Engineer: A loop glutamate, reached by two heavy-chain CDRs at once, stands out in this site on the DUF551 domain-containing protein from the Patescibacteria group.

The target sequence is: MIVPKINDWVAYRDRSDGPGKVVAVDKKKEMFTADFLTEPDYENPSVGSPERSGWLSFSEIEYIISEPKKIAELEKEYSNST

The starting antibody Fv is: VH: QVQLQESGPGLVKPSETLSLTCTVSGGSISSGGFKGGWIRQPPGKGLEWIGSIRRFLPPKYNPSLKSRVTISVDTSKNQFSLKMNSMTAADTAVYYCARYGGRTYDGGGPSYGAGIDYWGQGTLVTVSS VL: QSALTQPPSVSGAPGQRVAISCTGSSANIGAGYSVHWYQQLPRTAPKLLIYGNSNRASGVPDRFSGSQSGTSASLVITGLQPEDEADYFCQSYDSSLRADVFGTGTKVTVL

Predicted complex (target, then binder):
Amino acid sequence: MIVPKINDWVAYRDRSDGPGKVVAVDKKKEMFTADFLTEPDYENPSVGSPERSGWLSFSEIEYIISEPKKIAELEKEYSNST
Amino acid sequence: QVQLQESGPGLVKPSETLSLTCTVSGGSISSGGFKGGWIRQPPGKGLEWIGSIRRFLPPKYNPSLKSRVTISVDTSKNQFSLKMNSMTAADTAVYYCARYGGRTYDGGGPSYGAGIDYWGQGTLVTVSS
Amino acid sequence: QSALTQPPSVSGAPGQRVAISCTGSSANIGAGYSVHWYQQLPRTAPKLLIYGNSNRASGVPDRFSGSQSGTSASLVITGLQPEDEADYFCQSYDSSLRADVFGTGTKVTVL
């Protein structure tokens, strides 16, 4: 079972909106929250800000993104949208 | 305004590889939220999802096509592409590229809200011997 | 067998109401995945009509409405007009297939 840490970027099963940056972890309940990058609404660009999830199960994490180039690009995109 | 344009050959020989490119204008595919897709429609028939791709994640594919499909992104050209190997007459169809849009909702379970809000005009690909 | 099944055709006279069903399963609509609807006019690309079960896309008249209940969804057209003659497709996500799935399609004929 993958256990995420705060600030990990996770690929989450059955979410189509992209990788999520872990914001909070509850190891006792085996759950986490994350900010997911969303596709902007063409007619409402402010909707493209990161969207914070509710509590998600560890069991549905597909993997943690580990490639340094990908992480750097994700951090840049996250920083620009906050 | 976002626009999508398919480009590639309209005629492919049996057993050859189809290669199509979708050029996006009026929006950036380098956004972390970008999701693009490929859909096809045989003449007179329904829509078949081929696959989708997001920035930073591996593509997802229709299980029935997965063994011969590759979708990729070239952010420097604002393009994403489809490769489909081992083409047969059954693969004759109009091929559409697409962009997913809209918001997702998440109540602690499965979260899905994005429809396909931009479609290319489509390109007919005929596979003939 | 298709994951989302629609009637092959429906018809109505101008001004009438038609409904198009999209029958899914517990792996897709029944699991809470949203249903989207597309209109495809003859010889054109599909266009988004309804997203997130019931939201009309920009420019779509309010005579189009969508709903979802249980494992099924419905698209309703009231005040049917000749320009509504088209193919209509529902779409959702299927967790068993791990894939987007389109409905089988419905041809609407205006009599």

Analyst: That is target E39. HC and LC mark the antibody's heavy and light chains, each numbered sequentially. Every structure and binding outcome here is computed rather than measured.

Engineer: Should HC K35->H with HC S111->Y be considered a predicted gain in binding?

Analyst: Yes, it gains predicted binding and becomes the incumbent, our best so far. In CDR-H1, K35 lies against target S16 and hydrogen-bonds through its backbone to target E39, which H35 only grazes. In CDR-H3, S111 rests on target R15, while Y111 brushes target D17. These thinner contacts don't explain the gain.

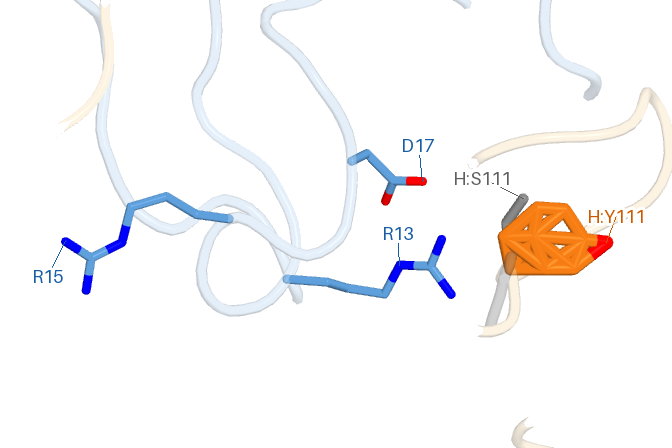
HC S111->Y near target R13, R15 and D17, with the old side chain gray, the new one orange and target residues blue. Throughout, dashed lines are the polar contacts of just the one model drawn; the description keeps to bonds found in a majority of the models.

Engineer: Might HC L57->I with HC D117->N make a weaker binder in the model?

Analyst: Not weaker, just about equivalent, so the incumbent stays. In CDR-H2, L57 covers target A11, P19 and Y63, whereas I57 keeps only Y63. N117 gives up the aspartate's contact with target Y42. New packing by HC Y105 on target E51 and R52 may compensate.

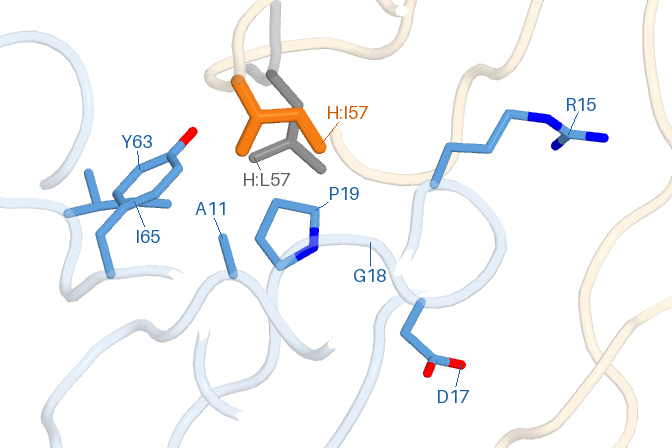
HC L57->I near target A11, P19 and Y63.

Engineer: Do HC G32->S and HC Y100->T undermine the incumbent's predicted binding?

Analyst: Yes, they undermine it. The G32 backbone hydrogen-bonds to target E77 on a helix, and Y100 grazes target E39. The variant has no reliable pose, so the cause is uncertain.

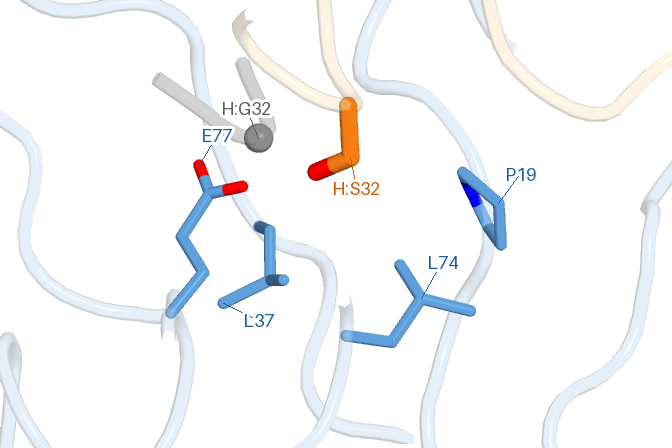
HC G32->S near target L74 and E77.

Engineer: Is HC G32->Y with HC H35->N a poorer predicted binder than the incumbent?

Analyst: Yes, far poorer, again without a trustworthy pose. Both replacements of G32 accompany losses, so its approach to target E77 may need glycine's small size or flexibility, though neither change comes alone.

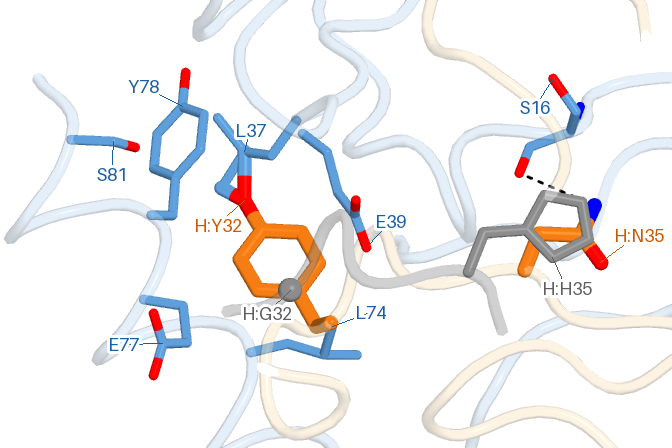
HC G32->Y and HC H35->N near target S16, E39 and E77.

Engineer: Does HC F56->Y with HC P58->I count as a predicted gain?

Analyst: Yes, it gains, and is the new incumbent. Y56 keeps the phenylalanine's backbone bond to target K70 and its packing on target E73 and L74. It also packs on K70 and hydrogen-bonds to E73, as a hydroxyl-bearing ring can. I58 still rests on target Y63 but adds a backbone hydrogen bond there, plausibly through the amide hydrogen that proline lacks. Either change could be responsible.

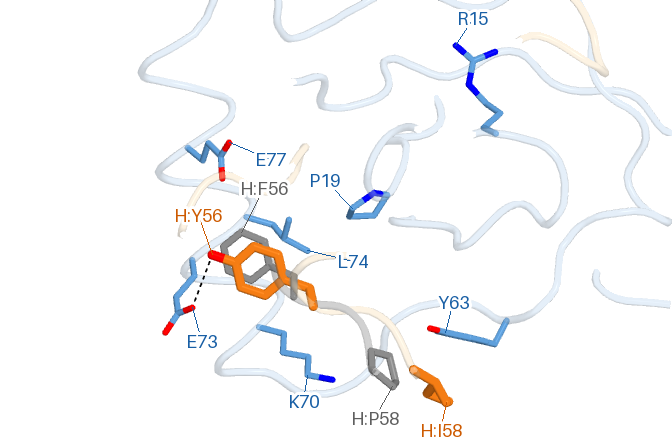
HC F56->Y and HC P58->I near target Y63, K70, E73 and L74.

Engineer: Would HC G33->I with HC I58->P weaken modelled binding?

Analyst: Yes, greatly. I33 packs on target G18 and L37, which glycine only skims. But restoring proline removes the backbone bond to target Y63, and HC Y56 loses its bonds to target K70 and E73. That loosening of CDR-H2 may outweigh the new contacts.

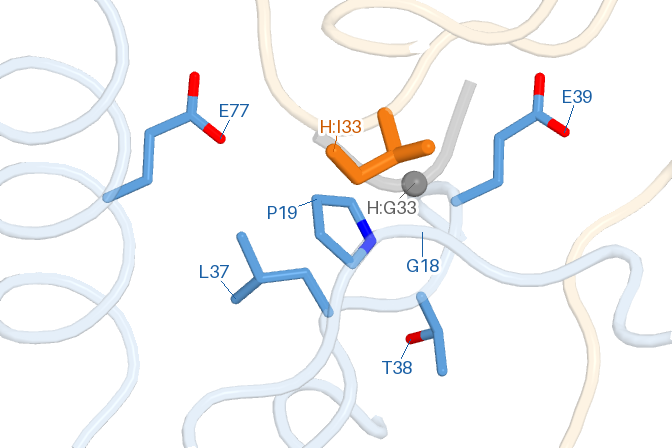
HC G33->I near target G18 and L37.

Engineer: Are HC H35->R and HC Y56->H expected to undercut what the incumbent does well?

Analyst: Yes, severely, and no dependable pose emerges. In this incumbent, H35 hydrogen-bonds to the backbone of target S16, and Y56 spans target K70, E73 and L74. A smaller, more polar ring may cover that helix poorly, though the arginine could also be at fault.

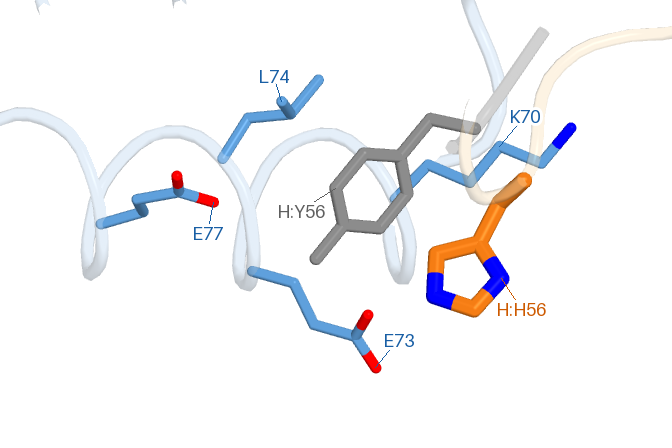
HC Y56->H, laid onto the earlier design's pose, near target K70, E73 and L74.

Engineer: Is HC Y105->L with HC G107->S a poorer binder in the predictions?

Analyst: No, about equivalent, and the incumbent stands. L105 packs on target E51, which the tyrosine hardly reaches, while S107 drops the glycine's faint contacts. Elsewhere, HC K60 gains packing on target D14 as HC Y111 and LC Y33 lose it, which looks like an even trade.

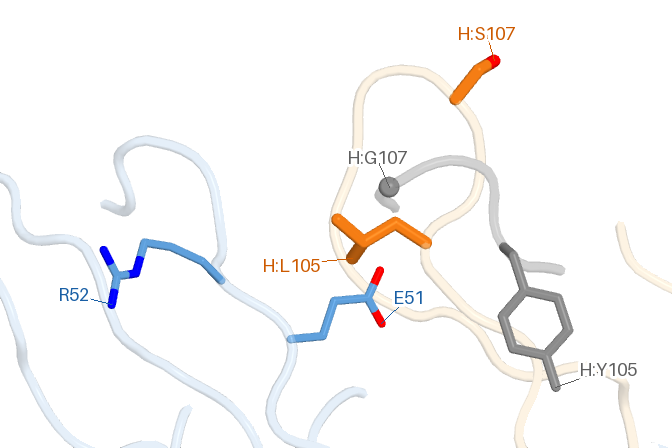
HC Y105->L and HC G107->S near target E51 and R52, with the old binder laid onto the new pose.

Engineer: Should LC Y33->F with LC Y93->I be considered a gain in computed binding?

Analyst: No, it loses heavily, leaving no convincing pose. Y33 in CDR-L1 hydrogen-bonds to target D14, and Y93 in CDR-L3 grazes it. Neither replacement has a hydroxyl, so the carboxylate may be left short of partners.

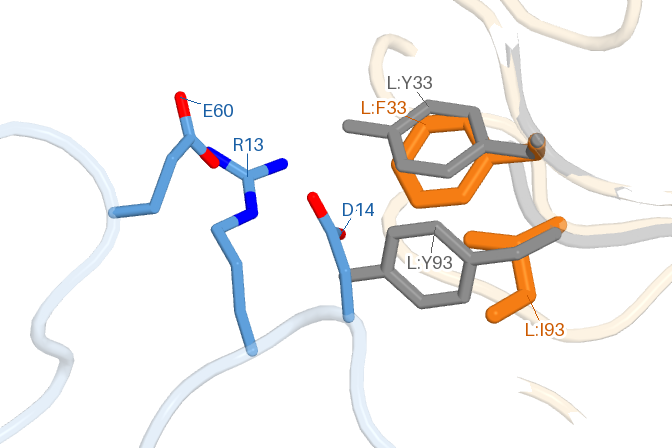
LC Y33->F and LC Y93->I, laid onto the earlier design's pose, near target R13 and D14.

Engineer: Might HC R103->T with HC P110->N give a weaker predicted binder?

Analyst: Yes, a weaker one. R103 in CDR-H3 packs on target T38 and forms a salt bridge with target E51, and the short, neutral threonine only brushes them. Position 110 has no lasting contact either way, so the lost bridge is the likelier cause.

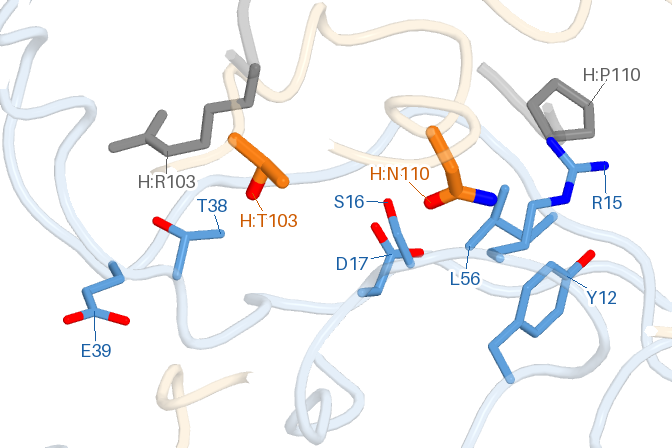
HC R103->T and HC P110->N near target S16 and T38.

Engineer: Do HC R103->E and LC R98->Y undermine modelled binding?

Analyst: Yes, they do. LC Y98 removes a like-charge pairing with target R13, packs against it and hydrogen-bonds to target E62. But HC E103 forfeits the bridge to target E51 and puts negative charge beside target D17, which probably costs more.

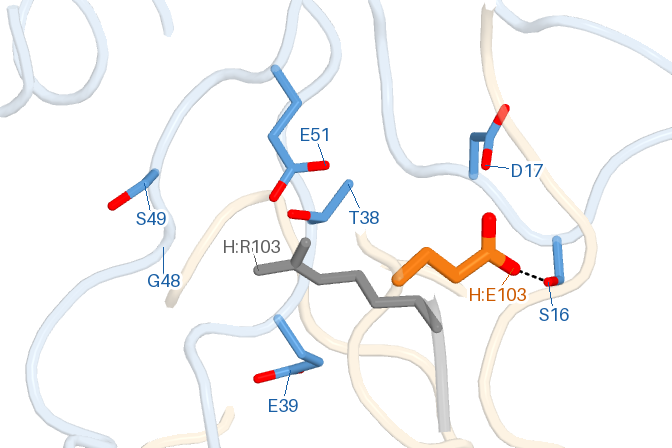
HC R103->E near target D17, T38 and E51.

Engineer: Is HC R55->N with HC G109->I predicted to be a poorer binder?

Analyst: Yes, much poorer, with no reliable pose. R55 forms a salt bridge with target E73, which asparagine cannot. G109 makes no lasting contact, but isoleucine there might distort CDR-H3.

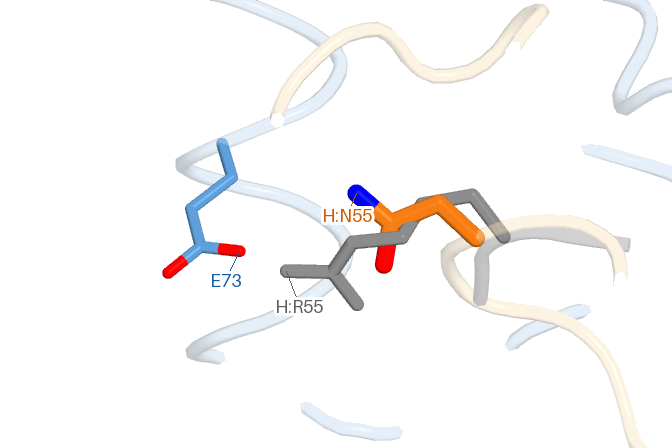
HC R55->N near target E73.

Engineer: Does HC Y56->H with HC Y112->R gain predicted binding?

Analyst: No, it loses a great deal, and the pose is unresolved. Y112 only skims target S16, whereas Y56 grips the helix. Two large losses with different partners cast suspicion on histidine at 56, without isolating it.

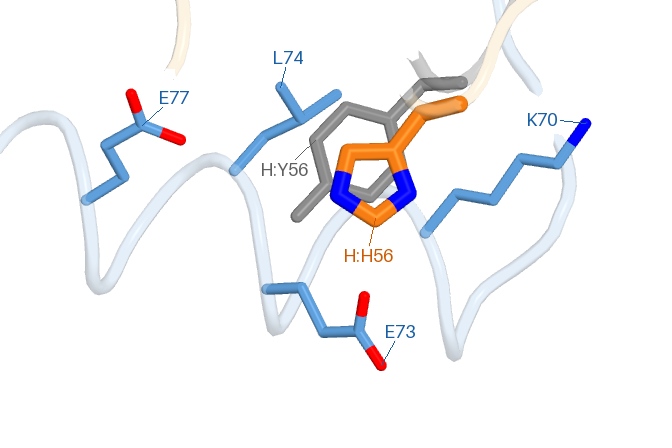
HC Y56->H, laid onto the earlier design's pose, near target K70, E73 and L74.

Engineer: Would HC R103->N with HC Y105->M be a weaker binder in the model?

Analyst: Yes, weaker. M105 finds packing on target D17, F36 and S53, but N103 trades the bridge to target E51 for contact with target S16, and LC Y33 lets go of target D14. Three losses without R103 suggest its charge and reach matter.

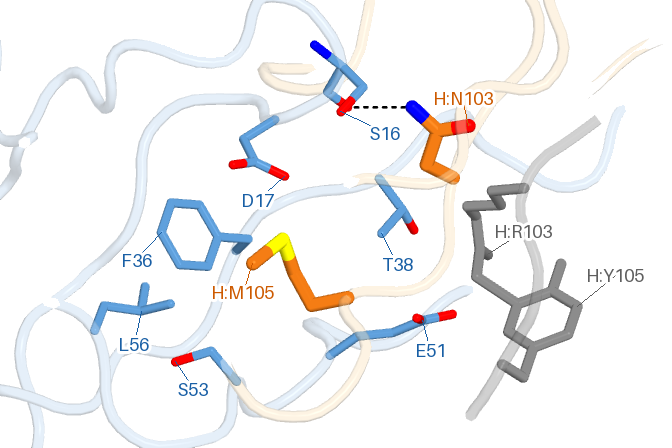
HC R103->N and HC Y105->M near target S16, D17, F36 and E51.

Engineer: Do HC G33->R and LC A57->P undermine the incumbent's computed binding?

Analyst: No, they build on it, making a new incumbent. Where glycine barely reaches, R33 packs on target L37 and T38 and hydrogen-bonds to the backbone of target T38 and E39. In CDR-L2, P57 packs on target Y42, where alanine has no lasting contact. The pose shifts, and HC H35 now hydrogen-bonds to E39, while HC R99 loses its bridge there and LC Y33 its bond to target D14. The credit can't be divided.

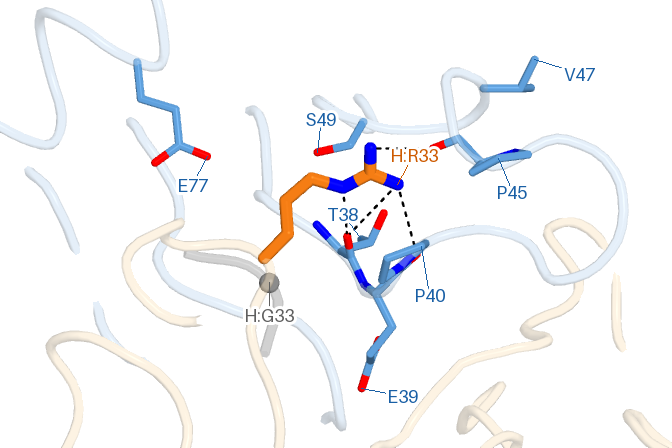
HC G33->R near target T38, E39 and P40.

Engineer: Is HC H35->K with LC S95->R a poorer predicted binder than that incumbent?

Analyst: Yes, poorer. K35 abandons the histidine's bond and packing on target E39, and LC R98 loses a salt bridge to target D14. LC position 95 stays clear of the target either way.

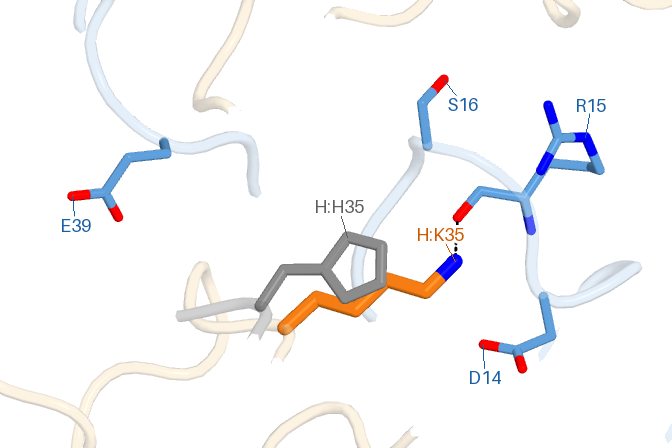
HC H35->K near target R15 and E39.

Engineer: Should HC H35->K with HC Y100->W be considered a predicted gain?

Analyst: No, it loses binding. Lysine again misses target E39, and W100 only grazes it where tyrosine packs. HC R99 regains a bridge to E39, but HC R54 loses one. Fit around this glutamate seems to matter more than added positive charge.

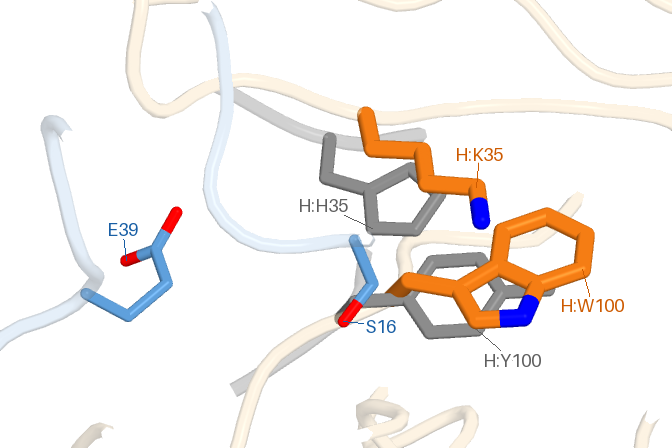
HC H35->K and HC Y100->W near target S16 and E39.

Engineer: Might HC G102->D with HC Y112->R weaken modelled binding?

Analyst: Yes, greatly. G102 makes a backbone-to-backbone hydrogen bond with target P40. D102 loses it and brings a carboxylate near target E39, from which HC H35 and A114 come away. R112, like the tyrosine, makes only glancing contacts, but it also appears in an earlier large loss and may share the blame.

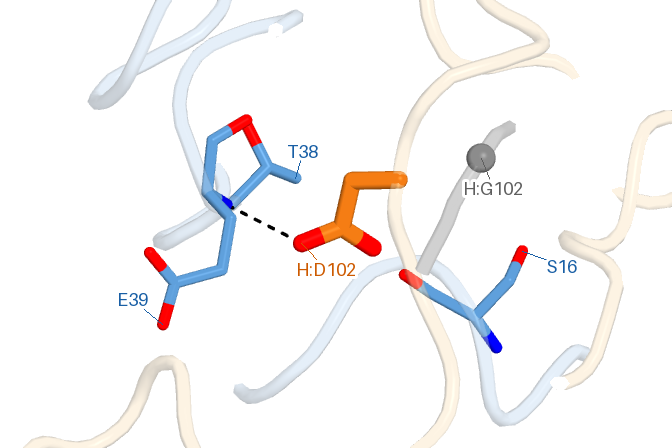
HC G102->D near target T38 and E39, with the old binder laid onto the new pose.

Engineer: Which design comes out best overall?

Analyst: The incumbent carrying HC G33->R, K35->H, F56->Y, P58->I and S111->Y, plus LC A57->P. Its predicted binding is far better than the start's, with moderate confidence in the interface.

Its sequence is: VH: QVQLQESGPGLVKPSETLSLTCTVSGGSISSGRFHGGWIRQPPGKGLEWIGSIRRYLIPKYNPSLKSRVTISVDTSKNQFSLKMNSMTAADTAVYYCARYGGRTYDGGGPYYGAGIDYWGQGTLVTVSS VL: QSALTQPPSVSGAPGQRVAISCTGSSANIGAGYSVHWYQQLPRTAPKLLIYGNSNRPSGVPDRFSGSQSGTSASLVITGLQPEDEADYFCQSYDSSLRADVFGTGTKVTVL

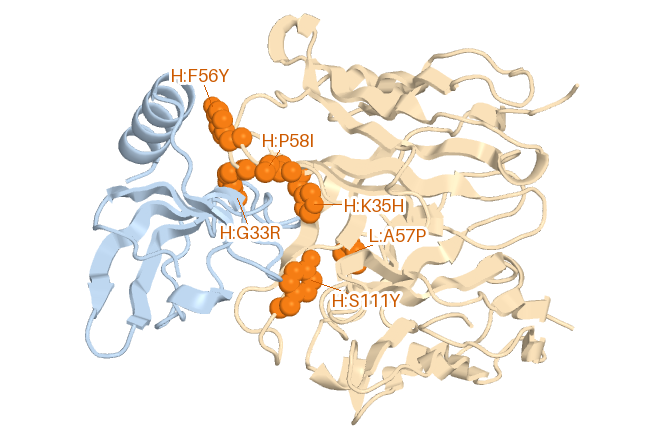
The whole final complex, with the target pale blue, the binder pale orange and side chains that differ from the start as orange spheres.

Engineer: What does this target want from a binder?

Analyst: The predictions favor hydrogen-bond donors and well-placed positive charge against its acidic surface. HC R33, H35, R54 and Y100 surround target E39, while HC R55 and R103 bridge to target E73 and E51. CDR-H2 supplies the main hydrophobic packing, with Y56 on the helix, L57 around target P19, and I58 offering a backbone bond to target Y63. On the light chain, P57 meets target Y42, and Y93 and R98 hold target D14.

They also favor keeping glycine at HC 32 and 102, where the backbone makes the bond. Since every change comes paired, the cautions are inferences: avoid acidic side chains at HC 102 and 103, lysine at HC 35, histidine at HC 56, proline at HC 58, arginine at HC 112, and stripping both LC tyrosines from beside target D14.